The binder covered a mostly helical face of an HPt domain-containing protein from Oxalobacteraceae. This surface ran from the target's N-terminal loop, along a helix bearing hydrophobic and basic side chains, to a stretch rich in small residues. The binder was a 66-residue minibinder with two helices.

Target sequence: MATLIDPDFRARLRALNDKYAAGVPALMQTIAQAQARCDGEGPRLEPLTELHRALHAVAGSAATFGFAALGQECRRIEQLVRVLLNEPGPVLTEWPVLSAQVGALLRWAERDAAATHFTA

Starting binder sequence: MSKPLKGVSKSDWEEYVRIKDLIVKQMKDFFSGPGPKPNAEIAELFAEALEILKELYKEFEKVANQ

Predicted structure:
């Protein structure tokens, strides 16, 4: 117990969490822009790929830096987008439901992206 | 979960292992998976986190060798 070496390491890791947190609004904006493209141009290959990329960036990083719930929900939605990218036939039928889920994510993140649980 | 290095508290070791395992898993998914590459800012944060963990492990080794 008295051998705890250096609280500086905990502070340095916390500083990385803060640096990630400062970037979360930009990450959410990228997701929102991709959603808007899918809504406006239709959920075709290019805008859907843009949405997948934006969600993947958060899904692959958020838990590491203290945003586990954000990362988990982005992963869930990313996997749904991946299905549409692989099976484009139902995309027009499925997109409105998927778009509503992206909207719910964005509204939740605007309220508190750091919350321990996602709530729609 | 491996045993702590000599002289390192169980709680410090477990926190180190938890953070390391999370980072390794996420980096594997990100860099080795079929998905898009991370942007430069996120990649830099992972590199900084790994450097902090490497320095922490070296401090644990110093304690263990004393």
């Amino acid at each position: 117990m008295a051998t705890l070496i250096d609280p500086d390491f905990r502070a340095r890791l916390r500083a990385l969490n803060d640096k990630y947190a400062a970037g979360v609004p930009a990450l959410m904006q990228t997701i929102a822009q991709a959603q808007a493209r899918c809504d406006g141009e239709g959920p075709r290959l290019e805008p859907l790929t843009e949405l997948h990329r934006a969600l993947h960036a958060v899904a692959g990083s958020a838990a590491t830096f203290g945003f586990a719930a954000l990362g988990q929900e982005c992963r869930r939605i990313e996997q749904l987008v991946r299905v549409l990218l692989n099976e484009p036939g139902p995309v027009l039928t499925e997109w409105p439901v998927l778009s509503a889920q992206v909207g719910a994510l964005l509204r939740w993140a605007e309220r508190d992206a750091a919350a321990t649980h996602f709530t729609a | 979960m491996s045993k702590p290095l000599k002289g390192v508290s169980k709680s410090d070791w477990e926190e180190y292992v938890r953070i390391k395992d999370l980072i390794v898993k996420q980096m594997k998914d990100f860099f080795s998976g079929p998905g898009p590459k991370p942007n430069a800012e996120i990649a830099e944060l992972f590199a900084e986190a790994l450097e902090i963990l490497k320095e922490l492990y070296k401090e644990f080794e110093k304690v263990a060798n004393q």

All structures and binding effects described here were inferred by computation, and none was measured. Each step applied several swaps to the parent sequence, the best binder up to that point, and was compared with it.

## Step 1

K10E + K54R + E59P was predicted to impair binding severely. Binder positions 10 and 54 made no consistent contact before or after. In the second helix, P59 traded glutamate's contact with target F9 for one with target I5, and binder Q26 lost a hydrogen bond to the target T64 backbone. Proline may have disturbed the helix. The swaps were dropped.

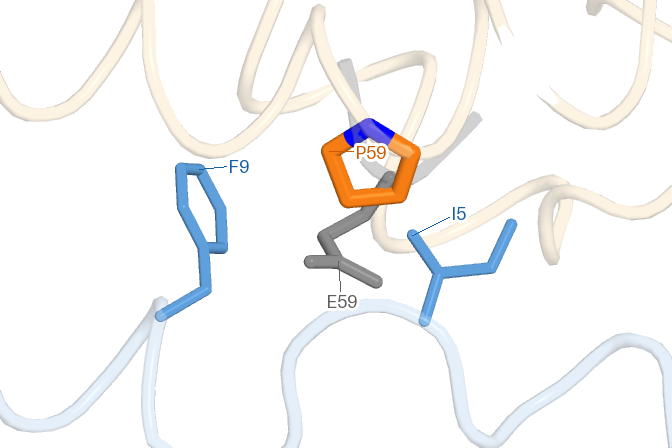
E59P near target I5 and F9, with the old side chain gray, the new one orange and target residues blue. Throughout, dashed lines are the polar contacts of just the one model drawn; the text follows the consensus of the predictions, so the two can differ.

## Step 2

K25S + L50F + I52L ranked better and became the parent sequence. Binder positions 25 and 50 stayed off the target, while L52 lay against target R12, L13 and L16, as isoleucine had. Elsewhere, binder D12 gained a hydrogen bond to target T3 and binder E15 reached target I5, although some other packing was lost. No single swap could be credited.

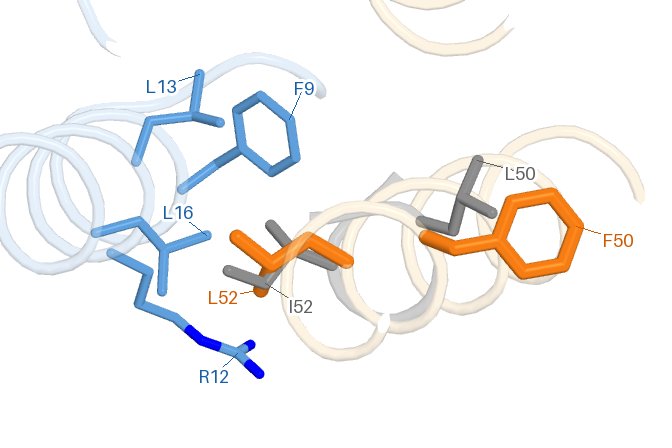
I52L and L50F with target F9, R12, L13 and L16.

## Step 3

I42L + L45F + L56V was predicted to destabilize the complex strongly and was discarded. All three lay in the binder's second helix. L42 lost target S61, F45 added target L16, and the shorter V56 kept target F9 but lost L4 and I5. Binder D12 also lost its hydrogen bonds to the target's N-terminal loop, suggesting that this end had loosened.

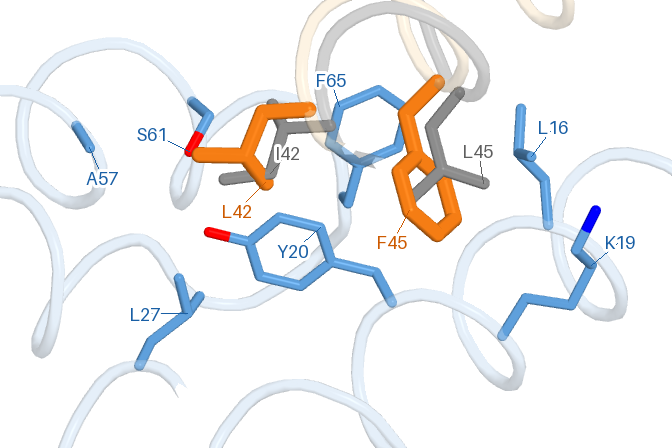
I42L and L45F among target L16, K19, Y20, L27, A57, S61 and F65.

## Step 4

I19L + F46S + L52A ranked far worse and was not kept. Binder position 19 remained marginal. F46 had rested against target S61, T64 and F65, whereas serine only grazed F65, probably leaving a hydrophobic gap. Binder A52 retained target R12 but lost L13 and L16, and binder Q26 lost several hydrogen bonds to the target backbone.

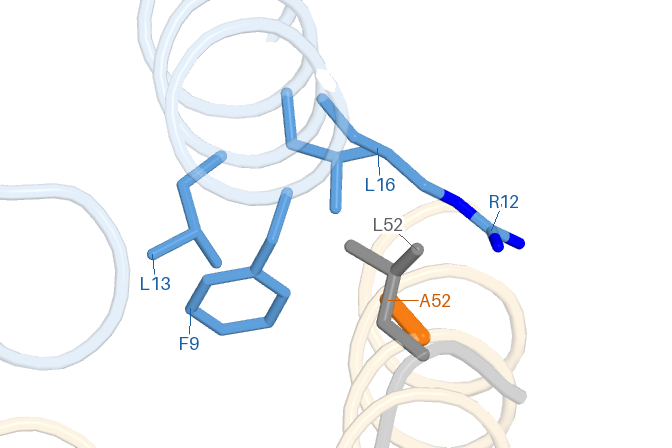
L52A beside target F9, R12, L13 and L16.

## Step 5

With Q26F + G33H + F60Y, binding was predicted to be greatly impaired, so the parent sequence stayed. Q26, in the binder's first helix, had hydrogen-bonded to the backbone of target A59, S61, A63 and T64, and to the T64 side chain. Phenylalanine, lacking the amide, only brushed target G60, and the binder shifted. Binder H33 lost glycine's faint contact with target H56, while binder Y60 moved from target L4 to I5.

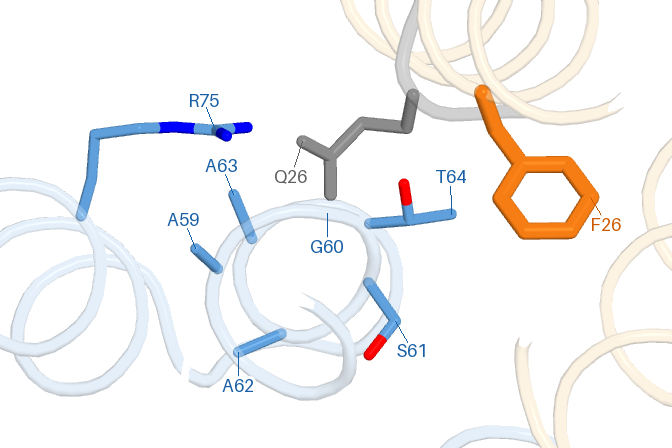
Q26F against target A59 through T64, with R75.

## Step 6

Q26A + E48Y + E55W also ranked much worse and was rejected. Alanine removed the hydrogen bonds of binder Q26, so a small side chain was apparently no remedy. Binder Y48 kept target L16 but gave up the salt bridge to target K19, and binder W55 exchanged the salt bridge to target R12 for contact with F9. Any of these polar losses could have contributed.

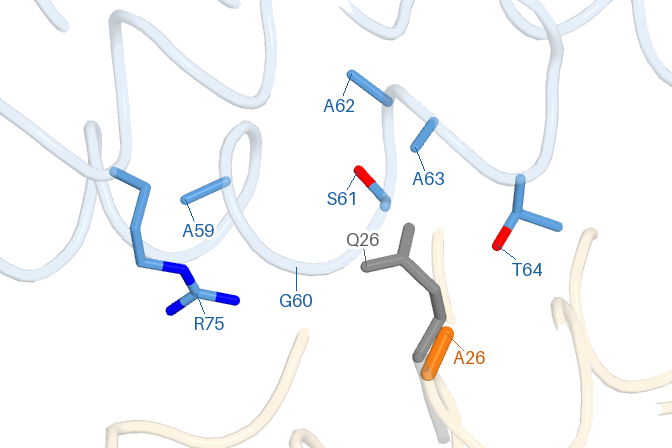
Q26A facing target A59 through T64, with R75.

## Step 7

Y16F + G33A + E59D left predicted binding essentially unchanged and was not adopted. Binder positions 16 and 59 still only skimmed target I5 and L4, respectively. In the binder's loop, A33 settled against target H56 as neighboring P34 lost that contact, perhaps an even trade.

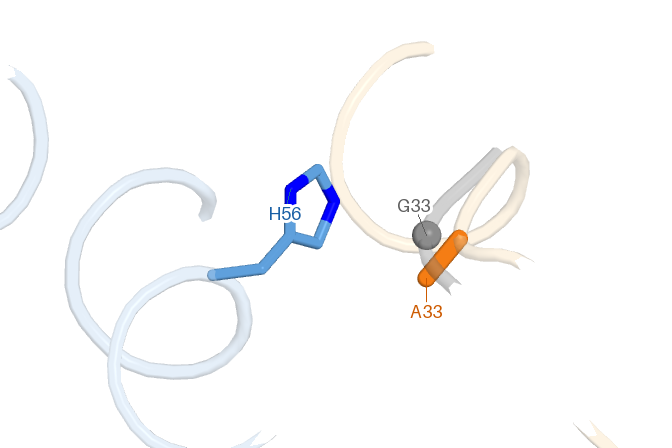
G33A next to target H56.

## Step 8

A large destabilization of the complex was predicted for L22N + Q26F + E55I, which was set aside. Binder L22 had covered target A63 and T64; asparagine hydrogen-bonded to T64 but lost A63. Binder F26 made no lasting contact, and I55 could not keep the salt bridge to target R12. The binder shifted again, consistent with glutamine at 26 holding it in place.

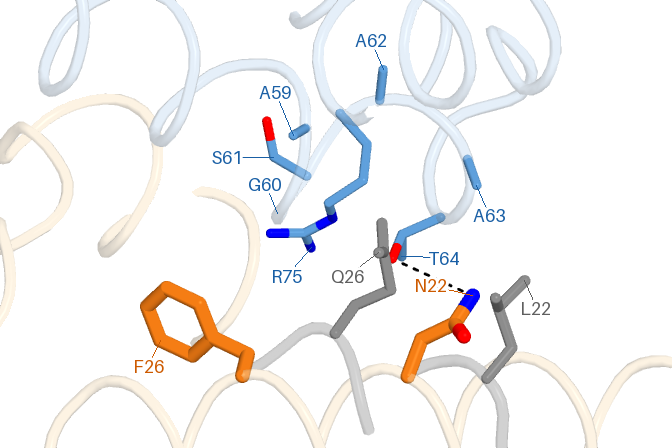
Q26F and L22N near target A59 through T64 and R75.

## Step 9

D29N + F30N + A49P ranked far worse and was discarded. The binder could not be placed reliably, so only the old contacts offered clues. Binder D29 had formed a salt bridge with target R75, and F30 had covered target A57 and G60. Asparagines offered neither charge nor ring, and proline at binder position 49 may have strained the second helix.

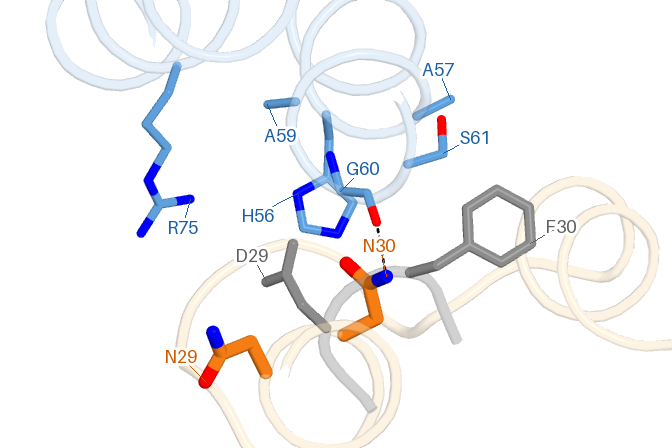
F30N and D29N with target H56, A57, A59, G60, S61 and R75.

## Step 10

Y16N + F30M + F46W was predicted to impair binding badly, gave no dependable docking arrangement and was dropped. Binder Y16 had been peripheral, but both phenylalanines had lain against the target's stretch of small residues. Tryptophan may have been too bulky beside target S61, T64 and F65, and methionine a poor substitute for a flat ring over target G60.

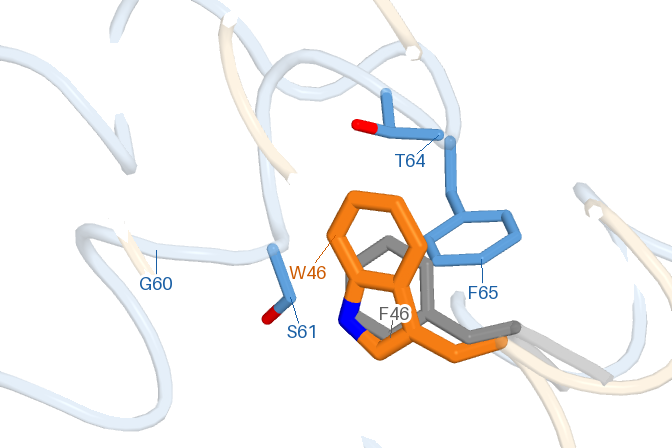
F46W beside target G60, S61, T64 and F65.

## Step 11

Q26L + L45Y + F46Q ranked far below the parent sequence, which stood. The binder's position was again uncertain. Leucine could not supply the hydrogen bonds of Q26. The other swaps put polar groups where binder L45 had met target K19, Y20 and F65, and binder F46 had met target S61, T64 and F65, plausibly spoiling hydrophobic packing.

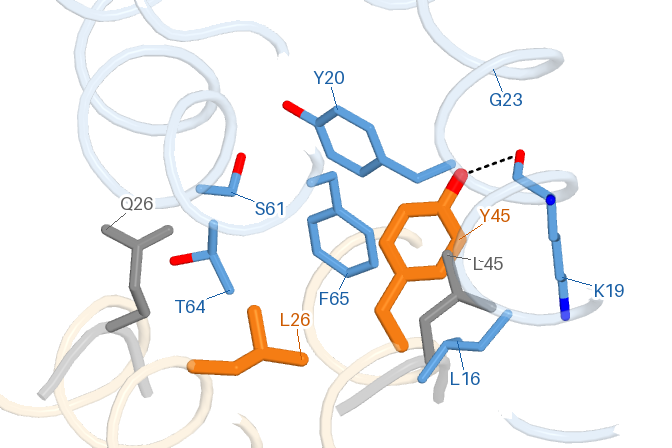
Q26L and L45Y with target L16, K19, Y20, G23, S61, T64 and F65.

## Step 12

Y16K + D29V + P34M was predicted to destabilize the complex and was not kept. Binder K16 reached target F9. Binder V29 preserved its backbone hydrogen bond to target H56 but lost the salt bridge to R75, while M34 in the loop exchanged target H52 and R53 for A57. Binder D12 also lost hydrogen bonds, and the new hydrophobic contacts apparently did not compensate.

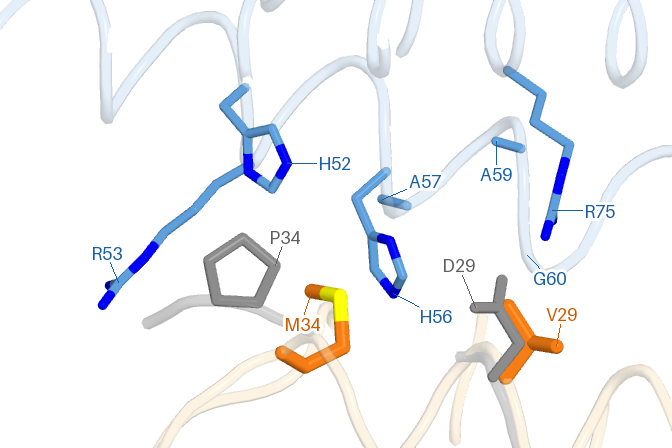
P34M and D29V near target H52, R53, H56, A57, A59, G60 and R75.

## Step 13

For E15K + I42Y + L45F, binding was predicted to be heavily impaired, and no trustworthy complex emerged. Lysine put a positive charge where binder E15 had paired with target R10. Tyrosine may have crowded the space binder I42 filled among target Y20, L27, A57 and S61, especially with a larger neighbor at 45. The swaps were abandoned.

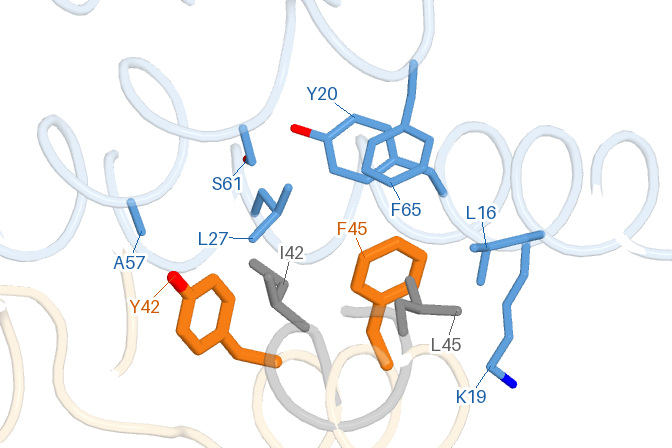
I42Y and L45F among target L16, K19, Y20, L27, A57, S61 and F65.

## Step 14

P34S + P36D + L52A ranked about level with the parent sequence, which was retained. In the binder's loop, S34 loosened proline's contact with target H52, R53 and H56, and D36 stayed clear of the target. Binder A52 lost target L13 and L16 but met F9. Its tolerance here suggested that the large decline in step 4 owed more to F46S or I19L.

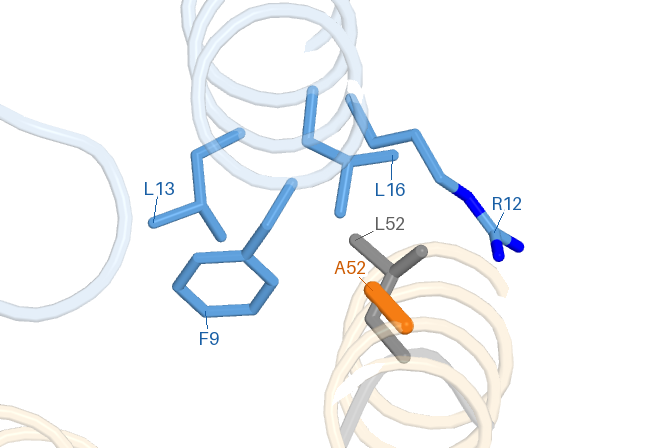
L52A with target F9, R12, L13 and L16.

## Step 15

F46L + E48Q + A49P was predicted to destabilize the complex markedly and was rejected. Binder L46 no longer reached target F65, and neutral Q48 lost the salt bridge to target K19. Binder P49 touched more of the target than alanine had, but proline lacks the backbone NH a helix needs. Binder Q26 also lost a hydrogen bond to target T64.

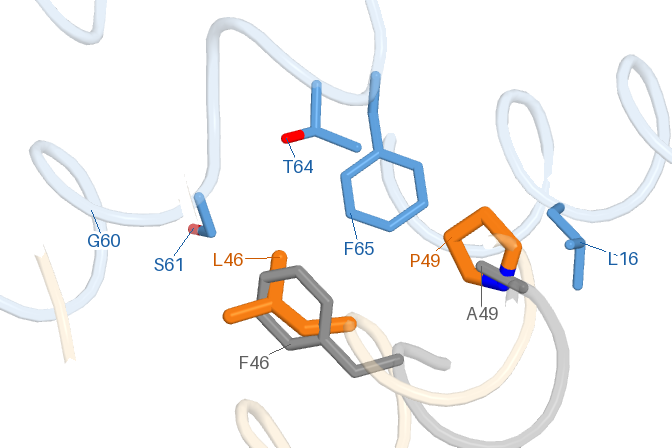
F46L and A49P near target L16, G60, S61, T64 and F65.

## Step 16

F30W + G33S + A49L ranked worse and was not carried forward. Binder W30 lost phenylalanine's contact with target A57 and G60, while S33 still only grazed target H56. Binder L49 sat more fully against target L16 and F65, yet binder Q26 lost its hydrogen bond to target A59. The larger side chains may have disturbed the close fit.

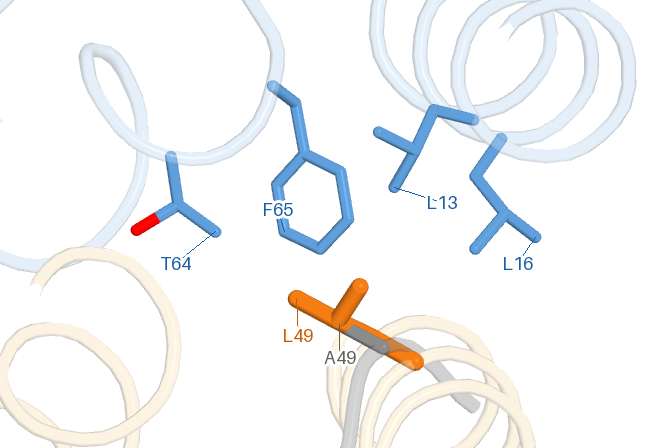
A49L beside target L13, L16, T64 and F65.

## Step 17

L5P + A40P + E59K was predicted to improve binding and became the parent sequence. Neither proline made consistent target contact; one lay in a loop, the other near the start of the second helix, where proline is usually tolerated. Binder E59 had only skimmed target L4, whereas lysine formed a salt bridge with target D6. That pairing was a plausible source of the gain, though it was not tested alone.

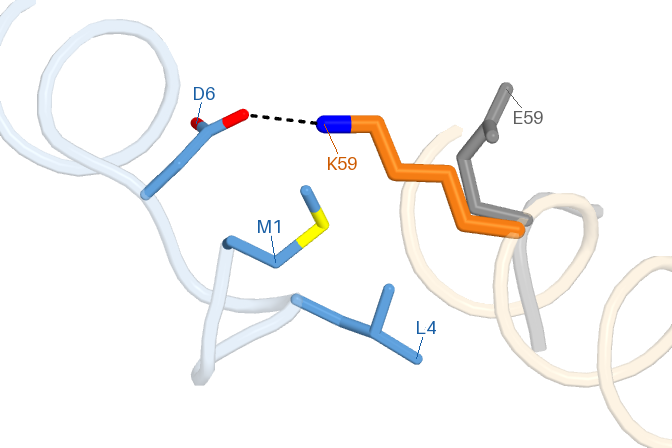
E59K with target M1, L4 and D6.

## Step 18

K10E + E41F + K58E made no appreciable difference to predicted binding and was not adopted. Binder positions 10 and 58 remained off the interface. Binder F41, unlike glutamate, lay against target K19, Y20 and G23, but the added contact brought no net gain. K10E being tolerated here made it an unlikely cause of the decline in step 1.

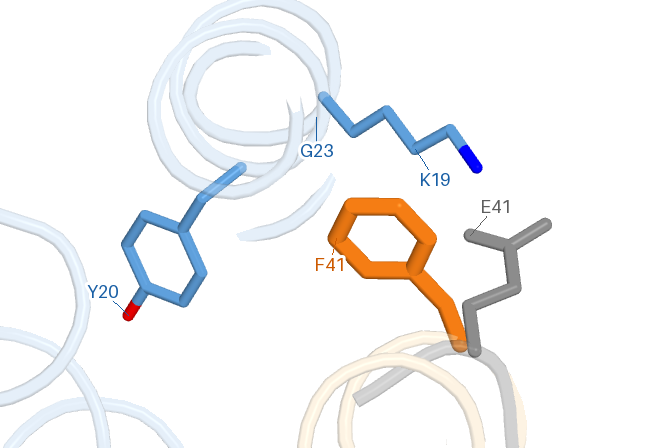
E41F against target K19, Y20 and G23.

## The resulting binder

The best design came from step 17 and carried L5P + K25S + A40P + L50F + I52L + E59K. It ranked better than the start, with a confidently predicted interface.

Final binder sequence: MSKPPKGVSKSDWEEYVRIKDLIVSQMKDFFSGPGPKPNPEIAELFAEAFELLKELYKKFEKVANQ

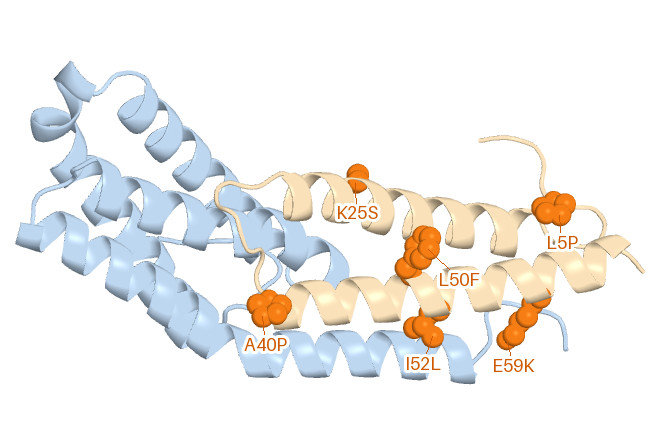
The final complex, with the target pale blue, the binder pale orange and side chains that differ from the start as orange spheres.

## What the target wanted

The predictions favored glutamine at binder position 26, its amide hydrogen-bonding to the target backbone between A59 and T64. Around it they favored phenylalanines at binder positions 30 and 46, over target A57 and G60 and against target S61, T64 and F65, respectively. Aliphatic side chains at binder positions 22, 42, 45 and 56 extended the hydrophobic surface, while position 52 and the loop at 33, 34 and 36 appeared more forgiving.

At the edges, the favored design paired binder E15, D29, E48 and E55 with target R10, R75, K19 and R12, respectively, and binder K59 with target D6. Binder D12 hydrogen-bonded to the target's N-terminal loop.

The predictions argued against replacing binder Q26, F30 or F46, putting aromatic rings at 42 or 45, removing those salt bridges, or placing proline at 49 or 59 in the second helix. Because the swaps came in groups, each preference remained an inference, best supported at positions 26, 30 and 46.